Q: How does a small protein grip a site that mixes a strand's backbone, greasy and aromatic side chains, and charges of both signs? The target is a DUF4333 domain-containing protein from Streptomyces, and the design is a 76-residue minibinder.

Target sequence: MLEADASPAAGAAFSEQLEYELRGRTLKMAGAPGATTATCPDGLESSKGTTTTCSVTYDGLKVEWTVRIGDNAAWSDQYVQYEATPNSGILTRDGVARLLYGNYSTMDYALCNDIPAAALVPLNTESKYRCEIVFPGKQPTGYASPVRATEAGPRAA

Starting binder: SRLLTDYLPRGGDPEAQEAADEELFDFMIEQVREEGGDAVDEEEVEQLLRALDRASDAARREAIRDFARAVRERMQ

A: It has to match hydrogen bonds, shape and charge together. The structures and binding effects here are all computed rather than measured, so they may be mistaken.

Q: The first step is L24->F, in the binder's first helix, where leucine rests against target W75 and Y79. Does it bind better or worse than the start?

A: Neither; predicted binding is about the same. Phenylalanine keeps W75 but loses Y79, so the larger ring seems to offer no net gain. Leucine stays.

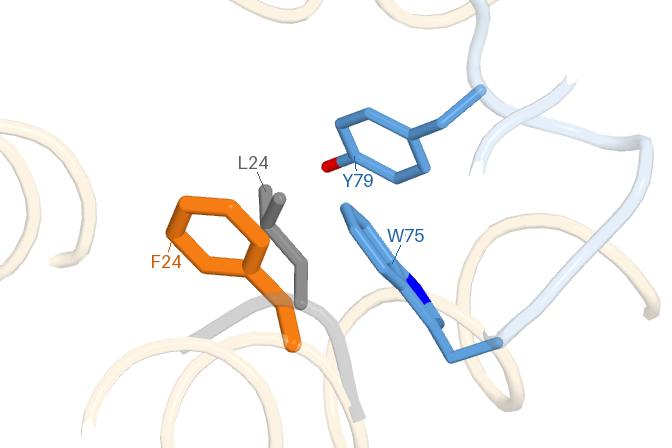
L24->F beside target W75 and Y79, with the old side chain gray, the new one orange and target residues blue. The close-ups each come from a single predicted structure, whose polar contacts are dashed; some don't hold up in repeat predictions, and the text doesn't count them.

Q: Binder D6 forms a salt bridge with target R25, while binder R10 hydrogen-bonds to target S46, N72, D77 and Q78. Does D6->I + R10->A attach better?

A: No, it is predicted to attach about as before, and is set aside. The side-chain bonds disappear, but the backbone bonds to target Y82 and Q78 survive, which may explain the tolerance.

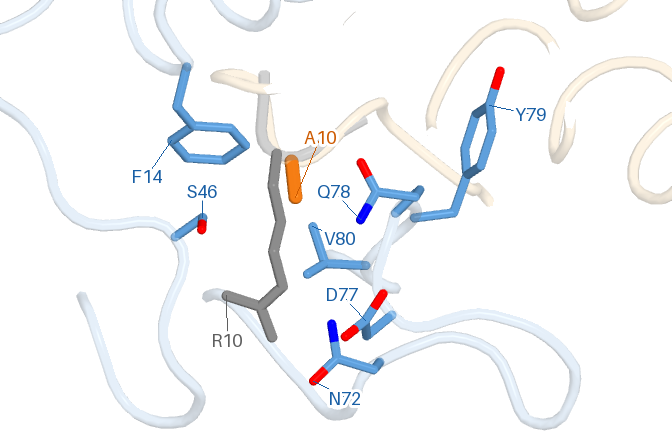
R10->A near target S46, N72, D77 and Q78.

Q: P9, on the binder's strand, touches target Q17 and Y79. Which binds more strongly, P9->Y or the start?

A: Neither; they look equivalent in the predictions. Tyrosine also reaches target G11 and Q78, but the wider contact brings no evident benefit, and proline stays.

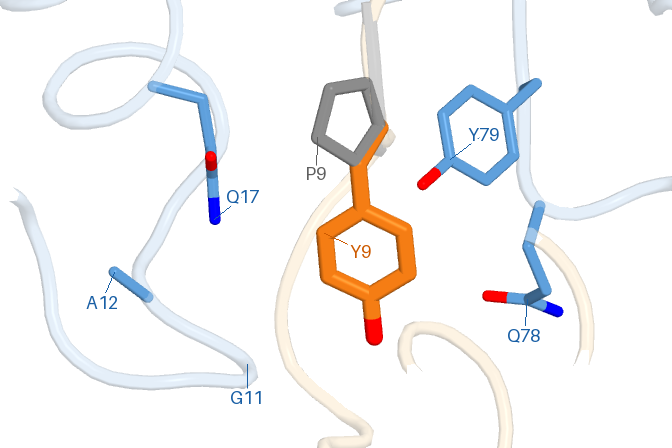
P9->Y among target G11, Q17, Q78 and Y79.

Q: Is P9->Q, replacing that same proline, better or worse?

A: Predicted binding is about the same, so the start stands. Glutamine meets target Q17 and Y79 as proline does, suggesting that this position doesn't depend on proline's rigid ring.

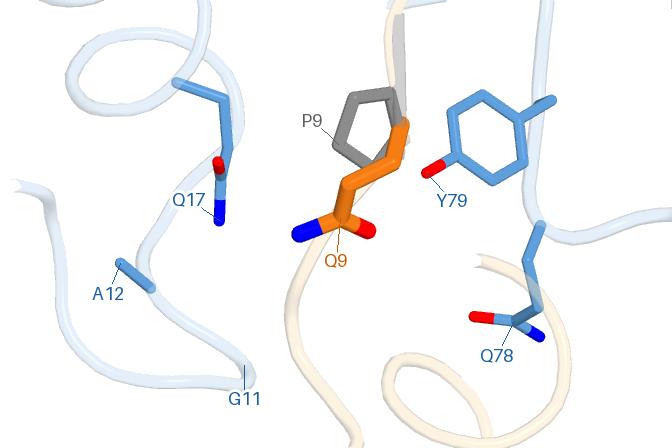
P9->Q beside target Q17 and Y79.

Q: Besides its salt bridge to target R25, binder D6 lies against target Y82. Does D6->H attach better?

A: Yes, it is predicted to attach better, and becomes the best design so far. Histidine keeps the Y82 contacts and both hydrogen-bonds to R25 and rests against it. A flat, polar ring may suit that arginine better than a small charged group.

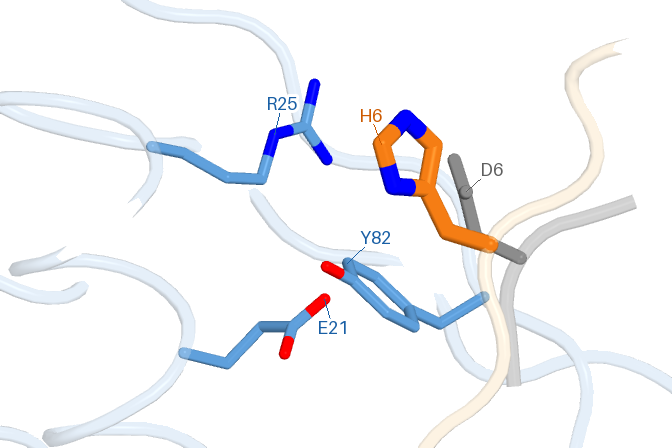
D6->H with target E21, R25 and Y82.

Q: Binder R10 bonds to target S46, N72 and the backbone around D77. How does R10->E rank against the best design so far?

A: The existing design is predicted to bind far more strongly, so arginine stays. The variant can't be placed reliably on the target. Since alanine is tolerated here in a paired change, the likely trouble is the new negative charge near target D77.

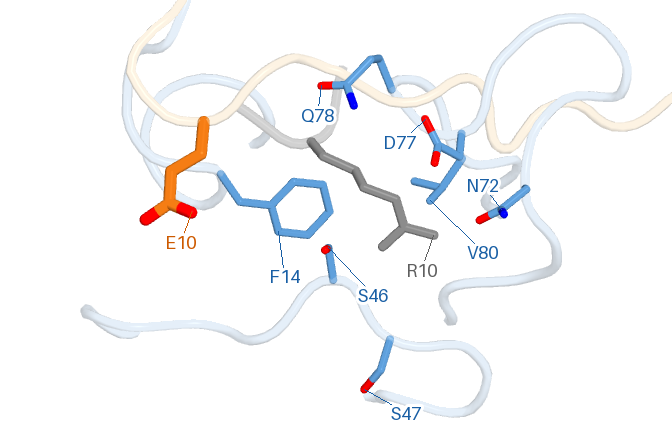
R10->E laid onto the earlier design's pose, near target S46, N72 and D77.

Q: Binder L8 nestles among target F14, Q17, L18, E21 and Y82, and the binder's own Q17 touches target A10 and G11. Is L8->R + Q17->E better or worse?

A: Far worse; predicted binding drops sharply, and the pair is discarded. No trustworthy bound arrangement emerges. Putting arginine's charge into a largely greasy pocket is a plausible cause, though this step doesn't separate the changes.

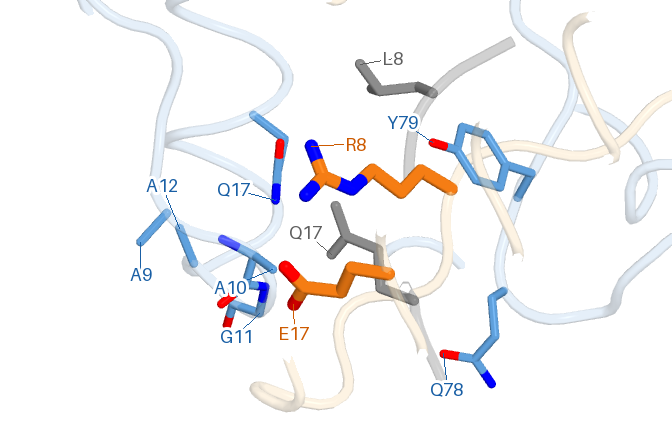
L8->R + Q17->E laid onto the earlier design's pose, with target A10, G11, Q17 and Y79.

Q: A59, in the binder's third helix, touches target M1. Does A59->Q attach better?

A: No, modelled attachment is about as before, and alanine stays. Glutamine only grazes target E3, apparently finding no firm partner.

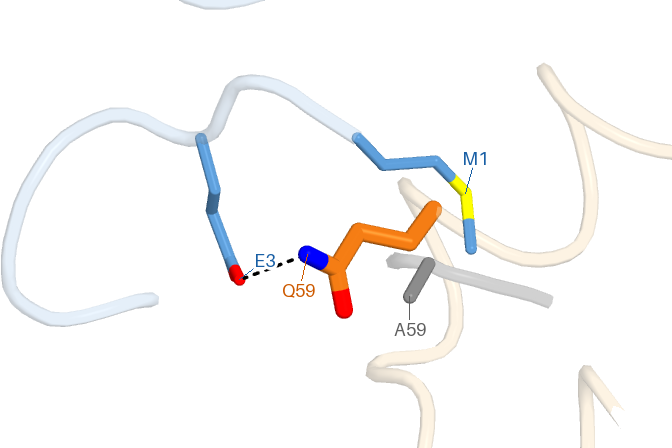
A59->Q near target M1 and E3.

Q: Binder T5 touches target Q81, binder R10 has its hydrogen-bond network, and binder E18 brushes target A10. How does T5->Q + R10->I + E18->W rank?

A: It looks equivalent in predicted strength and isn't kept. Glutamine still meets Q81, and tryptophan leans on A10. Isoleucine keeps the backbone bond to target Q78 and lies against S46, Y79 and V80, so nonpolar contact may make up for the lost hydrogen bonds.

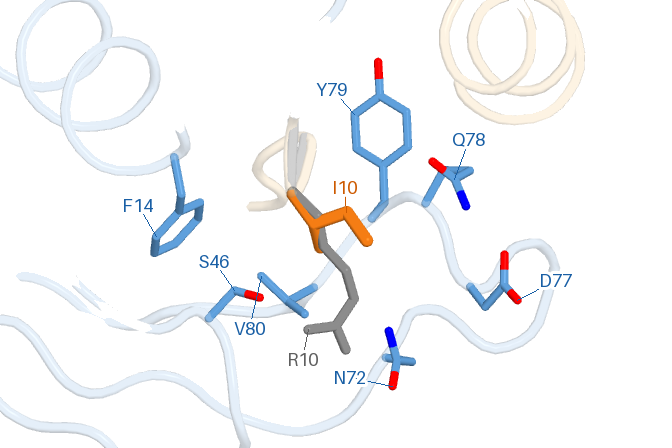
R10->I among target S46, Q78, Y79 and V80.

Q: Y7, on the binder's strand, sits against target A73 and Q81. If I'm considering ordering Y7->W, is it better or worse?

A: Better; predicted binding improves, and W7 is carried forward with H6. Tryptophan keeps those neighbours and adds target Y79 and V80. Its broader ring probably covers this face of the target's strand more fully.

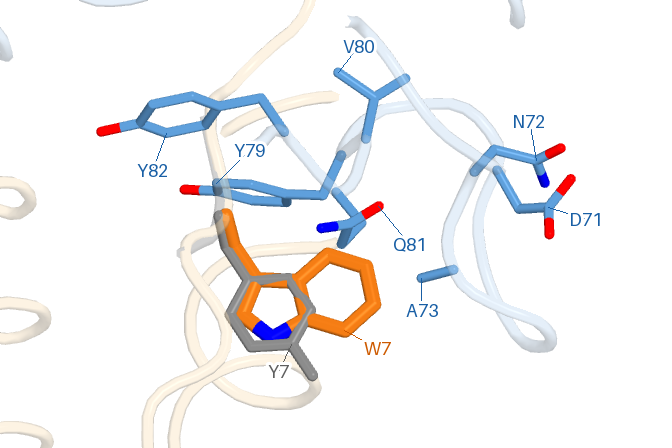
Y7->W against target A73, Y79, V80 and Q81.

Q: Binder A16 touches target Q78. Does the binder attach better after A16->T?

A: No, it is expected to attach about as before, so alanine stays. Threonine meets the same Q78, while nearby binder residues lose contacts with target A10 and G11 at little apparent cost.

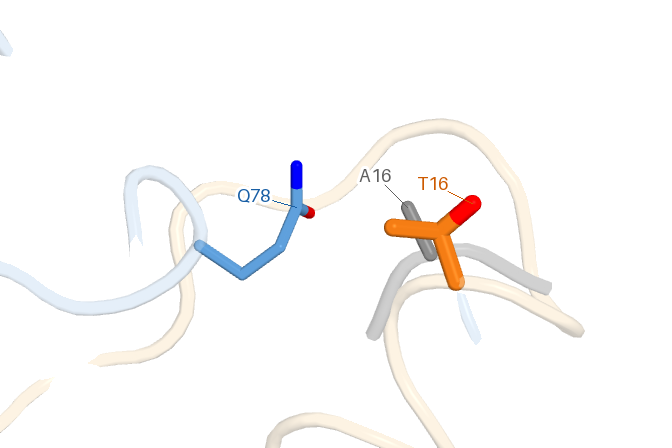
A16->T beside target Q78.

Q: Binder A59 now just skims target M1 and E3. Binder R69 touches target A152 and sits near target K28, another positive charge. Which is stronger, A59->Q + R69->D or the best design so far?

A: The variant appears stronger in the predictions, and both changes are kept. D69 forms a salt bridge with K28, while Q59 bonds to the backbone of target L2 and touches A4. Elsewhere, binder E73 pairs with target R155, and binder E62 leaves K28. Turning repulsion into attraction is a likely contributor, given the earlier neutral result for A59->Q, but glutamine's new contacts leave the credit uncertain.

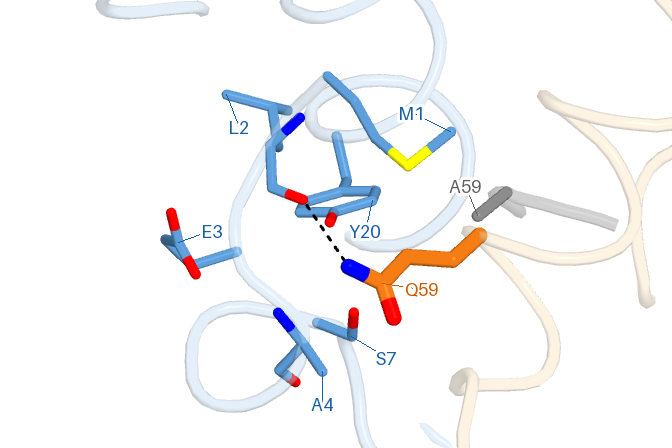
A59->Q near target M1, L2, E3 and A4.

Q: Binder Q17 meets target A10 and G11, binder E62 touches target M1, and binder R65 has no stable partner. Is Q17->E + E62->F + R65->Q better or worse?

A: Better; computed binding improves, and all three are carried forward. E17 keeps the old contacts, Q65 grazes target K28, and F62 settles against target E3, Y20, E21 and G24. Binder R2 also gains a salt bridge to target E151. A ring may fit well over the space that glycine leaves on the target's helix, but no single change is isolated.

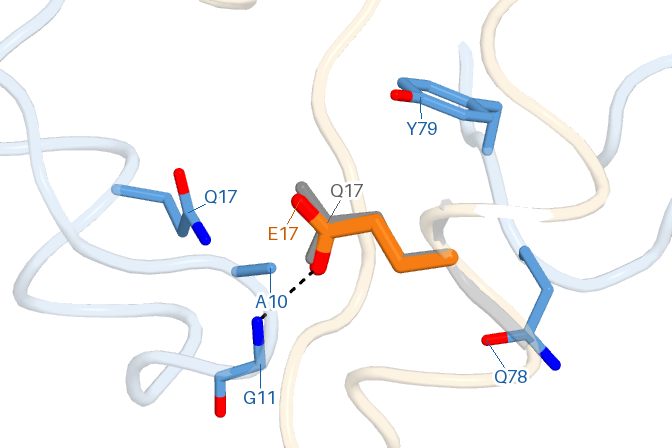
Binder Q17->E near target A10, G11 and Q17.

Q: Binder R2 pairs with target E151 but lies near the positive target R25, and binder L8 fills the pocket by target F14, L18 and Y82. Does R2->K + L8->F attach better?

A: No, it is predicted to attach far less well, and neither change stays. Lysine finds no lasting partner. Phenylalanine keeps leucine's neighbours, but binder W7 loses target Y79 and binder R61 loses target E21. The ring may be too bulky for the pocket, although the lysine could share the blame.

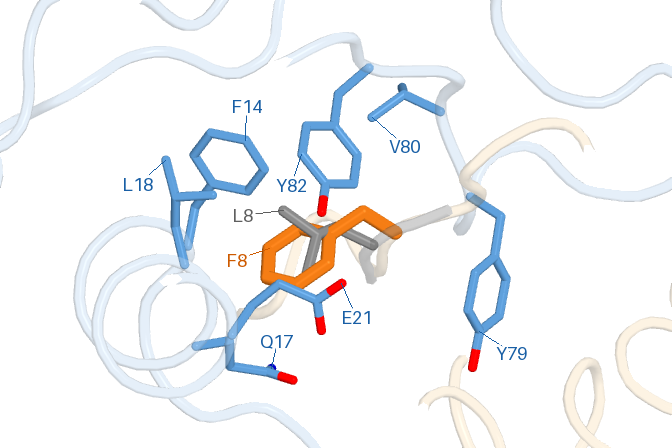
L8->F among target F14, L18, E21 and Y82.

Q: Binder L24 touches target W75 and Y79, binder F27 touches W75, and binder A55 has no consistent contact. How does L24->F + F27->Y + A55->M rank?

A: It looks equivalent in the predictions, so the best design so far stands. Both rings keep the old partners, and methionine reaches target M1. Gains elsewhere, including a bond from binder R61 to target Y79, may offset losses such as binder R2's salt bridge.

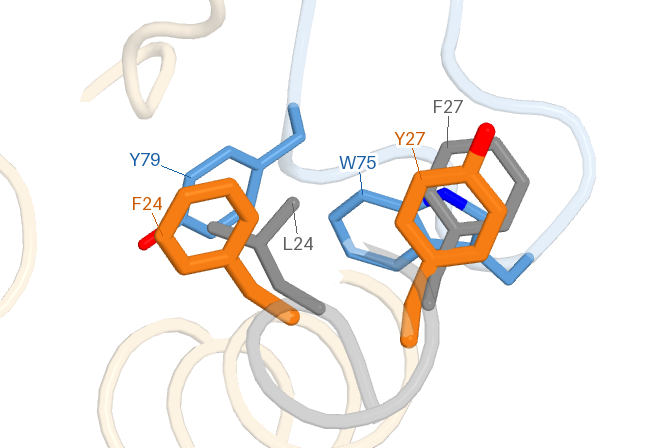
L24->F + F27->Y beside target W75 and Y79.

Q: Binder D21 hydrogen-bonds to target Y79, with binder R2 on target E151 and binder L8 in its pocket. Is R2->A + L8->E + D21->R better or worse?

A: Far worse; predicted binding falls steeply, and the set is dropped. Alanine loses the salt bridge, and arginine only brushes target A10 and Y79. Glutamate occupies the pocket and bonds to the backbone of target L18, but sits close to the negative target E21. Burying a charge beside a like charge is probably costly, though any of the three changes could contribute.

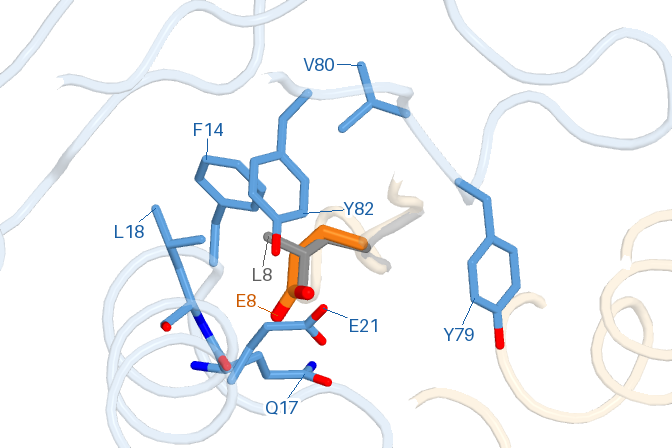
L8->E among target F14, L18, E21 and Y82.

Q: Binder F27 rests on target W75. Does F27->Y alone attach better?

A: No, it is predicted to attach less well, so phenylalanine stays. Tyrosine still meets W75, and binder R2 loses its salt bridge. Both also hold in the neutral combination containing F27->Y, so the contacts don't explain this drop.

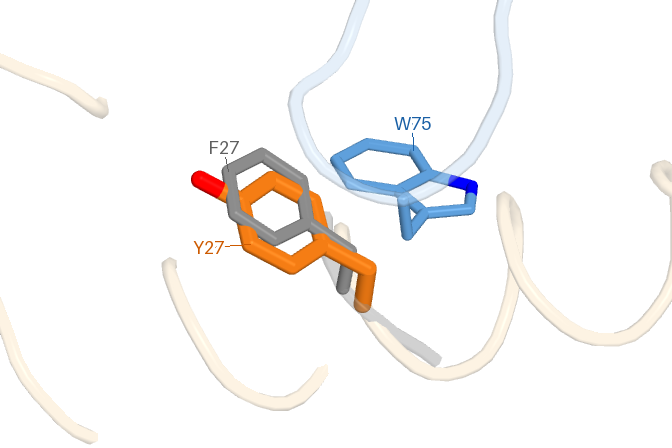
F27->Y beside target W75.

Q: Which design comes out best overall?

A: The one carrying D6->H + Y7->W + Q17->E + A59->Q + E62->F + R65->Q + R69->D. It is predicted to bind far better than the start, with a confidently modelled interface.

Final binder: SRLLTHWLPRGGDPEAEEAADEELFDFMIEQVREEGGDAVDEEEVEQLLRALDRASDAQRRFAIQDFADAVRERMQ

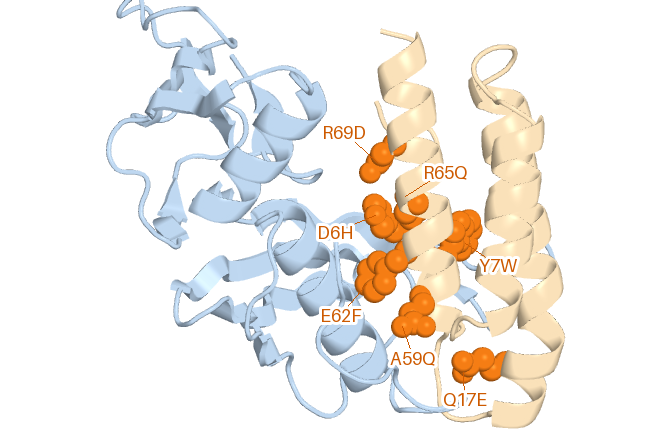
The whole final complex, with the target pale blue, the binder pale orange and the side chains that differ from the start as orange spheres.

Q: What does this target want from a binder?

A: The predictions favor a binder strand whose backbone pairs with target V80 and Y82. On it, they favor a polar ring at 6 beside target R25, a broad aromatic at 7, and leucine at 8 in the pocket formed by target F14, L18 and Y82.

Around that strand, the favored design covers target W75 with nonpolar residues at binder 24 and 27. It also lays phenylalanine 62 on the target's helix and presents acids at 66, 69 and 73 to target K28 and R155, though the gains involving 62 and 69 come from combined changes. Binder 9 and 16 accept the alternatives tried without benefit, and 10 accepts alanine or isoleucine in combinations.

The predictions argue against glutamate at binder 10 and a lone change to tyrosine at 27. They also disfavor charge or extra bulk at 8, with the caveat that every change there comes alongside others.